The target is a cupin domain-containing protein from Actinomycetota: MSNLFSNDDFSGTIDIAPGVRTRVLTRGSLMFSLVEIDDGAESPIHHHPEVQMGLVLEGAFERRQGDEVKILREGDGFYVPPDVPHGGRAIGGRCRILDVFSPPRDRYAKESETA

The starting binder is a nanobody, numbered sequentially along its chain: QVQLQESGGGLVQAGGSLRLSCAGSGRFNSSFILAWFRQAPGKEREFVSSIAYSVDYPVYRDSVKGRFTIARDNAANAVYLQMNSLKPEDTAVYYCAAFDSDEGQTYWGQGTQVTVSS

In silico complex, binder last:
Amino acid sequence: MSNLFSNDDFSGTIDIAPGVRTRVLTRGSLMFSLVEIDDGAESPIHHHPEVQMGLVLEGAFERRQGDEVKILREGDGFYVPPDVPHGGRAIGGRCRILDVFSPPRDRYAKESETA
Amino acid sequence: QVQLQESGGGLVQAGGSLRLSCAGSGRFNSSFILAWFRQAPGKEREFVSSIAYSVDYPVYRDSVKGRFTIARDNAANAVYLQMNSLKPEDTAVYYCAAFDSDEGQTYWGQGTQVTVSS
Repeated sequence: MSNLFSNDDFSGTIDIAPGVRTRVLTRGSLMFSLVEIDDGAESPIHHHPEVQMGLVLEGAFERRQGDEVKILREGDGFYVPPDVPHGGRAIGGRCRILDVFSPPRDRYAKESETA
Repeated sequence: QVQLQESGGGLVQAGGSLRLSCAGSGRFNSSFILAWFRQAPGKEREFVSSIAYSVDYPVYRDSVKGRFTIARDNAANAVYLQMNSLKPEDTAVYYCAAFDSDEGQTYWGQGTQVTVSS
């Protein structure tokens, strides 16, 4: 198995919420999650024990995290400590975000094995 | 298992209104998010609006905010979309969807055609 991978190595599409979907790839203790959010769609507020870091790849995302609200644009990012509530919505068009989880999200483990 | 049936589509003049209805044959519960999507010919299906079963927190794509209102009636096992100030760009087949967040499963209706003439 190569530690250099392509887009085709990511999982099939996983629905997260209406208008929100992801594809994932796991290597070791890290999981990538390529999130796509339709214009105006919302990732509902949720929390999880896995730490998360993310980066906006395309569009703008109104991020709600803990007590903070901020509009994040291409190149902006965030860090989520364990169990901090977070979510947000795409504004002004489709939004794409790269998330990194450590350890890999158990929720997605089944899908990361095969598509 | 949930089955969804849309109704209320039709032909309307620009500036007019329509109210779409979606009836579910299976019970919704607190894990569900109810939604409307639409698909114009030659385009991908796109999100329009959603509302959680247990929380009155509607979400809208930006292009329909202020014109469309989503509502749910949990007793009737139904979700609605009031569409006002309709534009030709709103022309599409409108789909009801129910997303079960516990199962990660989306149920889709068959769609209802909305046509907005100039």

Every structure here, and every gain, loss or unchanged result, is computed rather than measured.

What happens when the binder takes A35L, S50A and Y57R together?

The design scores far below the start, which remains the reference. Binder A35 and S50 originally touch target P18, and binder Y57 hydrogen-bonds to target E42. Leucine may crowd the proline, but the mutant has no reliable predicted placement, and no single mutation can be blamed.

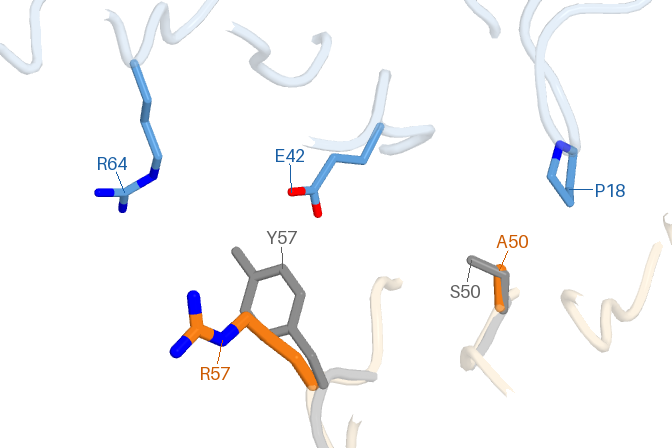
Y57R and S50A are overlaid on the reference pose near target P18, E42 and R64, with old side chains gray, new ones orange and target residues blue. Here and below, any dashes link polar atoms that lie close in one sampled model; some don't hold up in repeat predictions, and the text doesn't count them.

How does the combination of I33F, F99W and S101T fare?

It underperforms badly in silico. In the reference, binder I33 meets target P18, F99 lies along target D15 to P18, and S101 grazes target R107. Two larger side chains may overfill the space around the proline, though the modelled complex is too uncertain to show this.

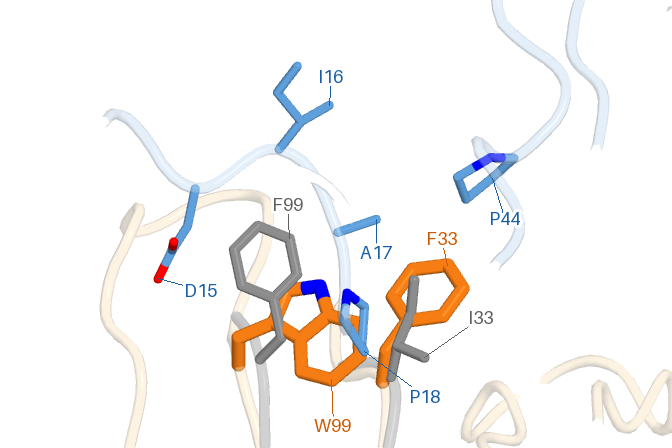
F99W and I33F are overlaid on the reference pose beside target D15 to P18 and P44.

What about S50V, Y57W and F99Y?

They are predicted to diminish binding sharply. Each enlarges a binder residue already in contact with the target, at P18, E42 and the D15 to P18 stretch respectively. Crowding is plausible, but no dependable pose emerges.

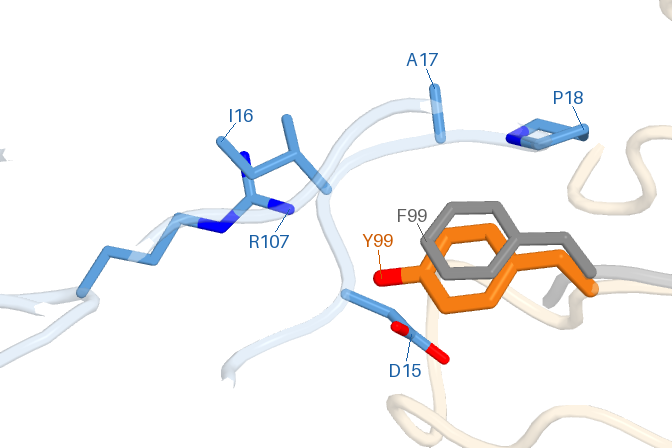
F99Y is overlaid on the reference pose near target D15 to P18 and R107.

What does Y57S do alone?

It scores far above the start and becomes the reference. The tyrosine in the binder's CDR2 rests against target E42 and hydrogen-bonds to it, whereas serine makes no lasting contact. Lost contacts do not explain a gain, but perhaps the bulky ring costs more to accommodate than its bond repays.

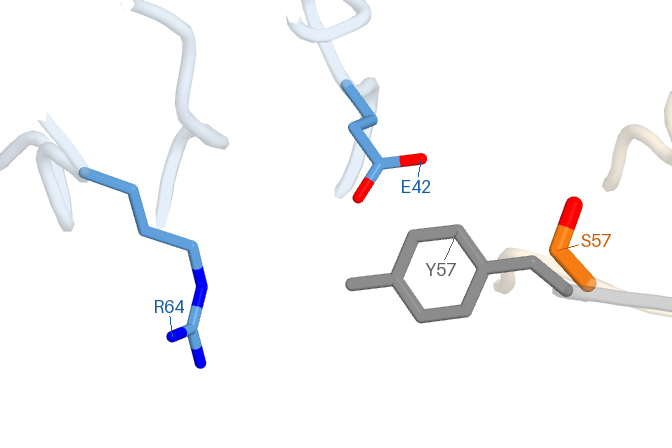
Y57S is shown with target E42 and R64.

With S57 in place, what is the effect of V59Y?

The design is a much poorer predicted binder. The binder's valine sits against target A41 and E42, while the tyrosine mutant cannot be placed with confidence. This spot may have room only for a compact side chain.

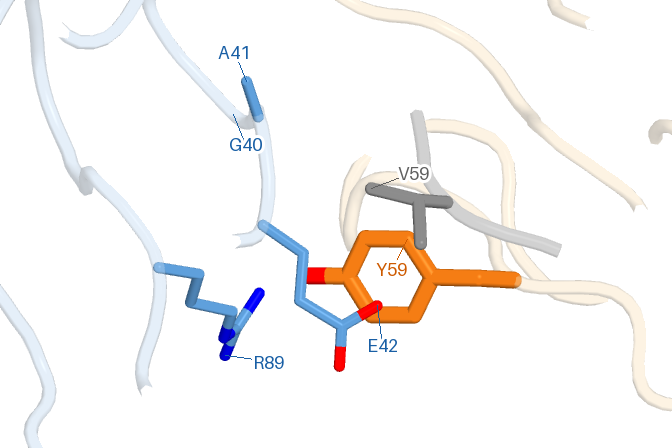
V59Y is shown with target G40, A41, E42 and R89.

How does F99Y perform by itself?

It scores far below the reference. Tyrosine keeps the contacts with target D15 to P18 and adds a hydrogen bond to the backbone of target I16. Elsewhere, binder F47 loses target P18, G19 and D38, and among the new contacts binder R45 approaches the like-charged target R21. The added bond may come at the price of a shifted interface.

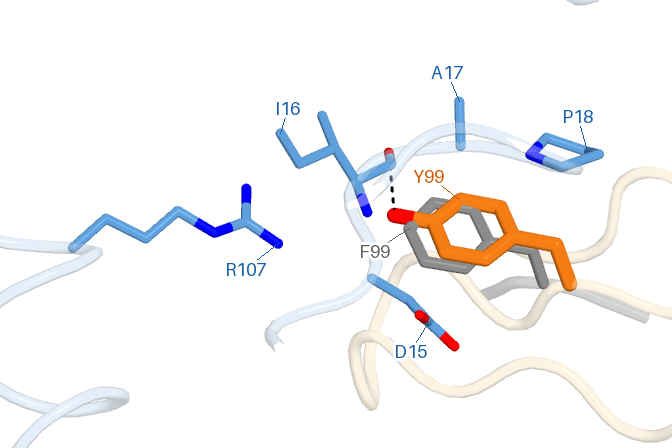
F99Y appears beside target D15 to P18 and R107.

And F99V at the same position?

This mutation is predicted to boost binding and joins the reference. Valine gives up target I16 but retains D15, A17 and P18. Binder I33 now reaches target A17, and the backbones of binder S101 and G104 hydrogen-bond to target R107 and the D15 backbone respectively. Although binder F47 loses some contact, the smaller side chain seems to let CDR3 settle against the target.

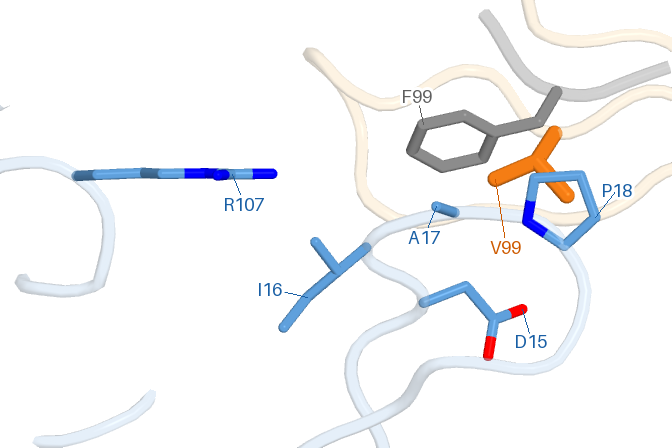
F99V appears beside target D15 to P18 and R107.

What comes of combining V99H, E103L and G104L?

The design scores about level with the reference and is not carried forward. Histidine adds contact with target I16 and a hydrogen bond to its backbone. Binder L104 trades glycine's backbone bond for packing against target I14, R107 and Y108, while position 103 stays out of steady contact. Binder I33 and T106 also lose interactions, so gains and losses may cancel.

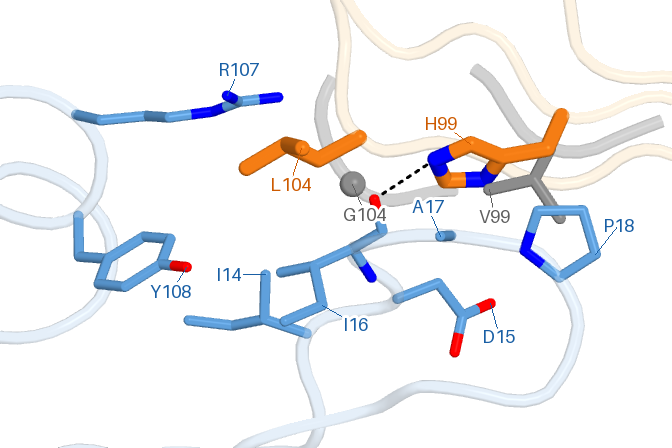
V99H and G104L are drawn with target I14 to P18, R107 and Y108.

How do I33V, A35G and G104N work together?

They underperform by a wide margin in silico. Binder V33 still touches target A17 and P18, but G35 scarcely reaches the proline. Binder N104 meets target I14 and bonds to the backbones of T13 and D15, while binder T106 loses its backbone bond to D15. Thinner packing around the proline could be responsible, but these mutations are not tested separately.

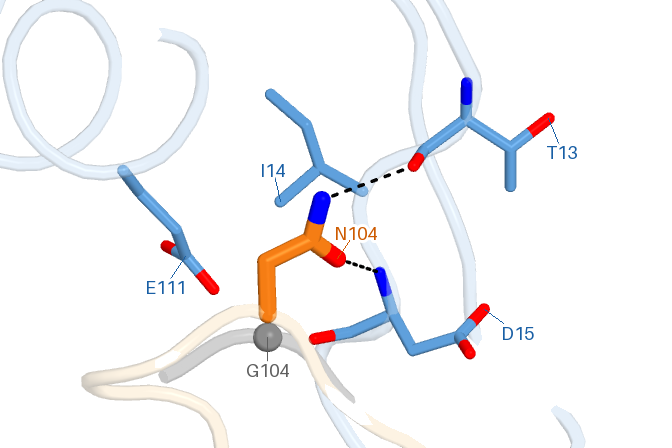
G104N is drawn with target T13, I14, D15 and E111.

What if V99F is paired with S101Q and Q105K?

The result is a poorer predicted binder. Phenylalanine regains target I16, Q101 keeps the backbone bond to target R107, and K105 loses a marginal contact with target D15. The backbone bonds from binder G104 and T106 to D15 disappear, consistent with a ring at 99 displacing CDR3, though the other mutations may contribute.

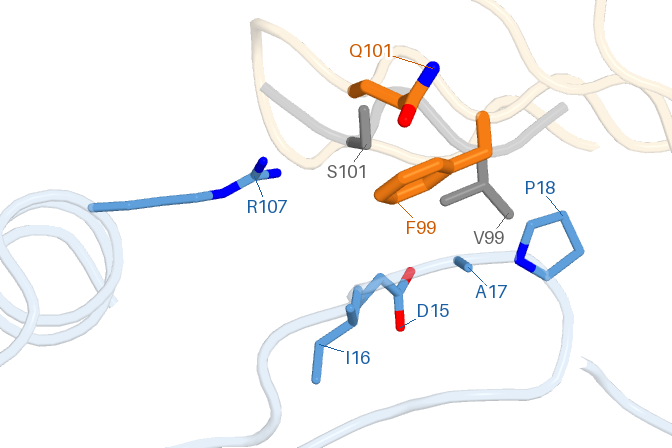
V99F and S101Q are shown near target D15 to P18 and R107.

What does V99H do on its own?

It is predicted to diminish binding greatly. Histidine again bonds to the target I16 backbone, but binder I33 loses target A17, S50 loses target P18, and G104 loses its bond to target D15. This suggests that E103L, G104L or both compensate for histidine in the earlier combination.

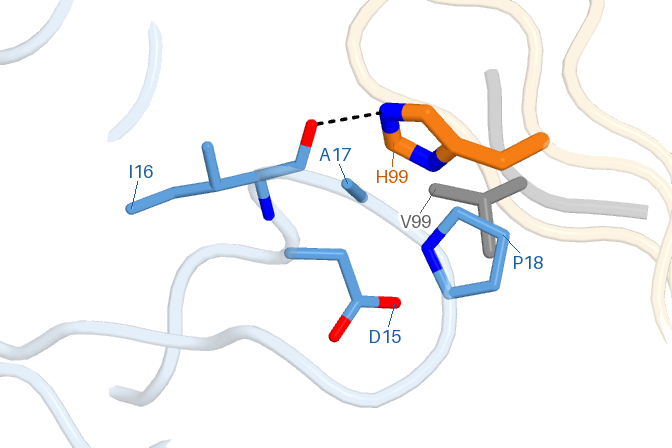
V99H is shown along target D15 to P18.

How does V99W compare with the reference?

It scores far lower. Valine fits against target D15, A17 and P18, whereas tryptophan yields no trustworthy pose. Its double ring is probably too large for that space.

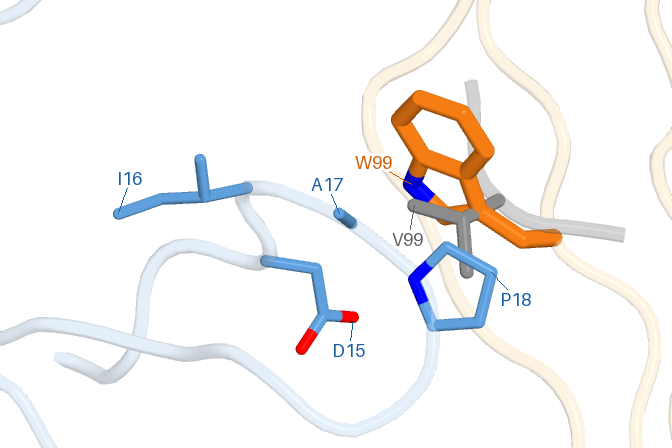
V99W is shown along target D15 to P18.

What follows from I33F, Y53W and Q105R?

The design outperforms the reference in silico, and all three mutations are carried forward. Binder F33 keeps target A17 and P18 and also reaches P44. Position 53 has no steady contact before or after, and 105 still only brushes target D15. Aromatic rings pack well against proline, making F33 a plausible contributor, but its effect is not isolated.

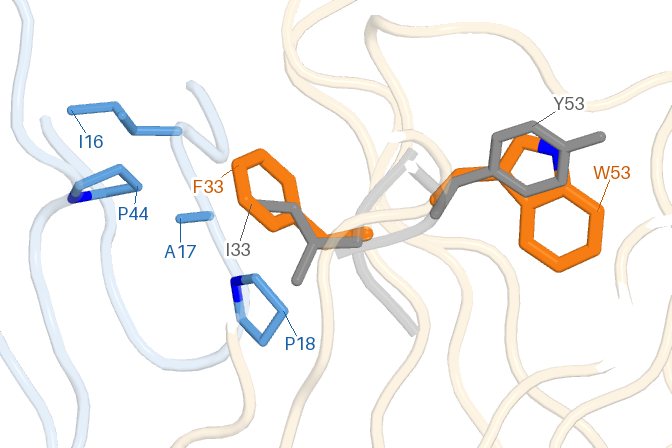
I33F and Y53W appear with target I16, A17, P18 and P44.

Does D102G change the prediction?

It leaves predicted binding essentially unchanged, so the reference keeps D102. Neither aspartate nor glycine at this CDR3 position holds a contact with the target, which may explain the indifference.

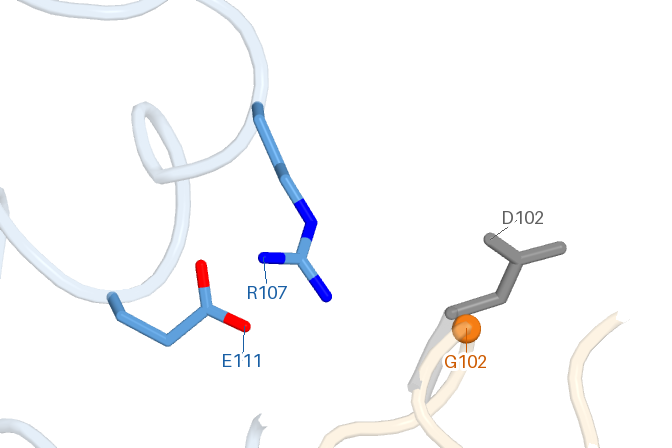
D102G appears with target R107 and E111.

How does V99W fare alongside F33, W53 and R105?

It underperforms heavily in silico here too. Valine's contacts with target D15, A17 and P18 give way to a complex that cannot be modelled reliably. The surrounding mutations apparently make no room for tryptophan.

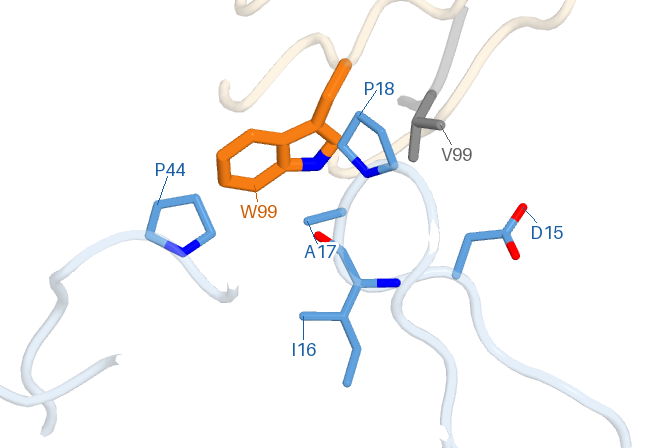
V99W is drawn with target D15 to P18 and P44.

What is the effect of V59R?

It scores below the reference. Arginine touches target E42, as valine does, and adds a salt bridge to it, so the contacts do not account for the decline. Immobilizing and desolvating a long charged side chain may cost more than the bridge returns, and, as with tyrosine, size may matter.

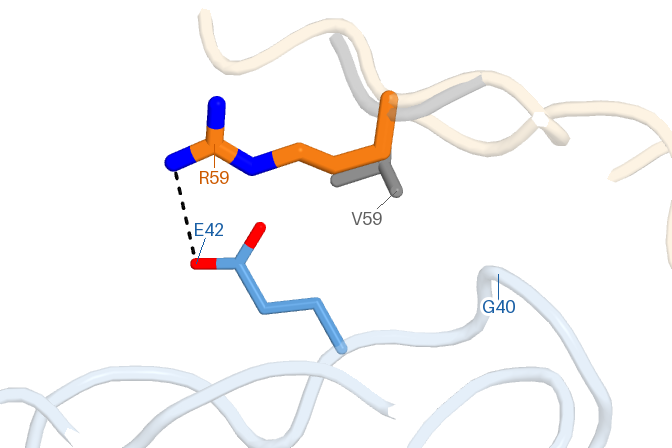
V59R is drawn with target G40 and E42.

What does S50Y do?

It scores about the same as the reference, which keeps serine. Tyrosine preserves the contact with target P18, extends to E42 and hydrogen-bonds to that residue's backbone. The ring seems to fit, but its extra contacts bring no clear predicted benefit.

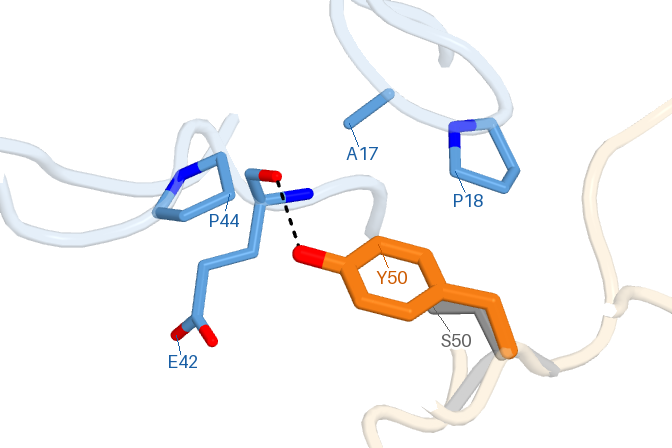
S50Y is shown near target A17, P18, E42 and P44.

Which design comes out best overall?

The nanobody carrying I33F, Y53W, Y57S, F99V and Q105R scores far above the start and has a confidently predicted interface. Its sequence is: QVQLQESGGGLVQAGGSLRLSCAGSGRFNSSFFLAWFRQAPGKEREFVSSIAWSVDSPVYRDSVKGRFTIARDNAANAVYLQMNSLKPEDTAVYYCAAVDSDEGRTYWGQGTQVTVSS

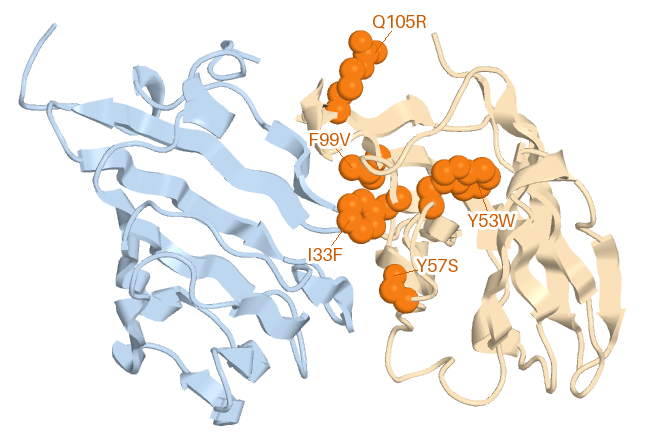
The whole complex is shown with the target pale blue, the binder pale orange and the side chains that differ from the start as orange spheres.

What does this target want from a binder?

The predictions favor a snug, largely hydrophobic cradle for target P18, formed by binder F33, A35, F37, F47, S50 and V99. At 99, compact valine does better than phenylalanine, histidine or tryptophan, and tyrosine does worse than phenylalanine. Valine probably leaves room for the backbone bonds from binder G104 and T106 to target D15 and from binder S101 to target R107. Near target E42, the predictions prefer small residues, with serine at 57 and valine at 59. Binder R61 and D62 form salt bridges with target D39 and R89, although neither is tested by mutation.

Rings appear acceptable at binder positions 33 and 50, but the predictions argue against bulk at 57, 59 and 99. They also caution against choosing a side chain just for an extra hydrogen bond or salt bridge, since the fit of the surrounding interface seems to matter more.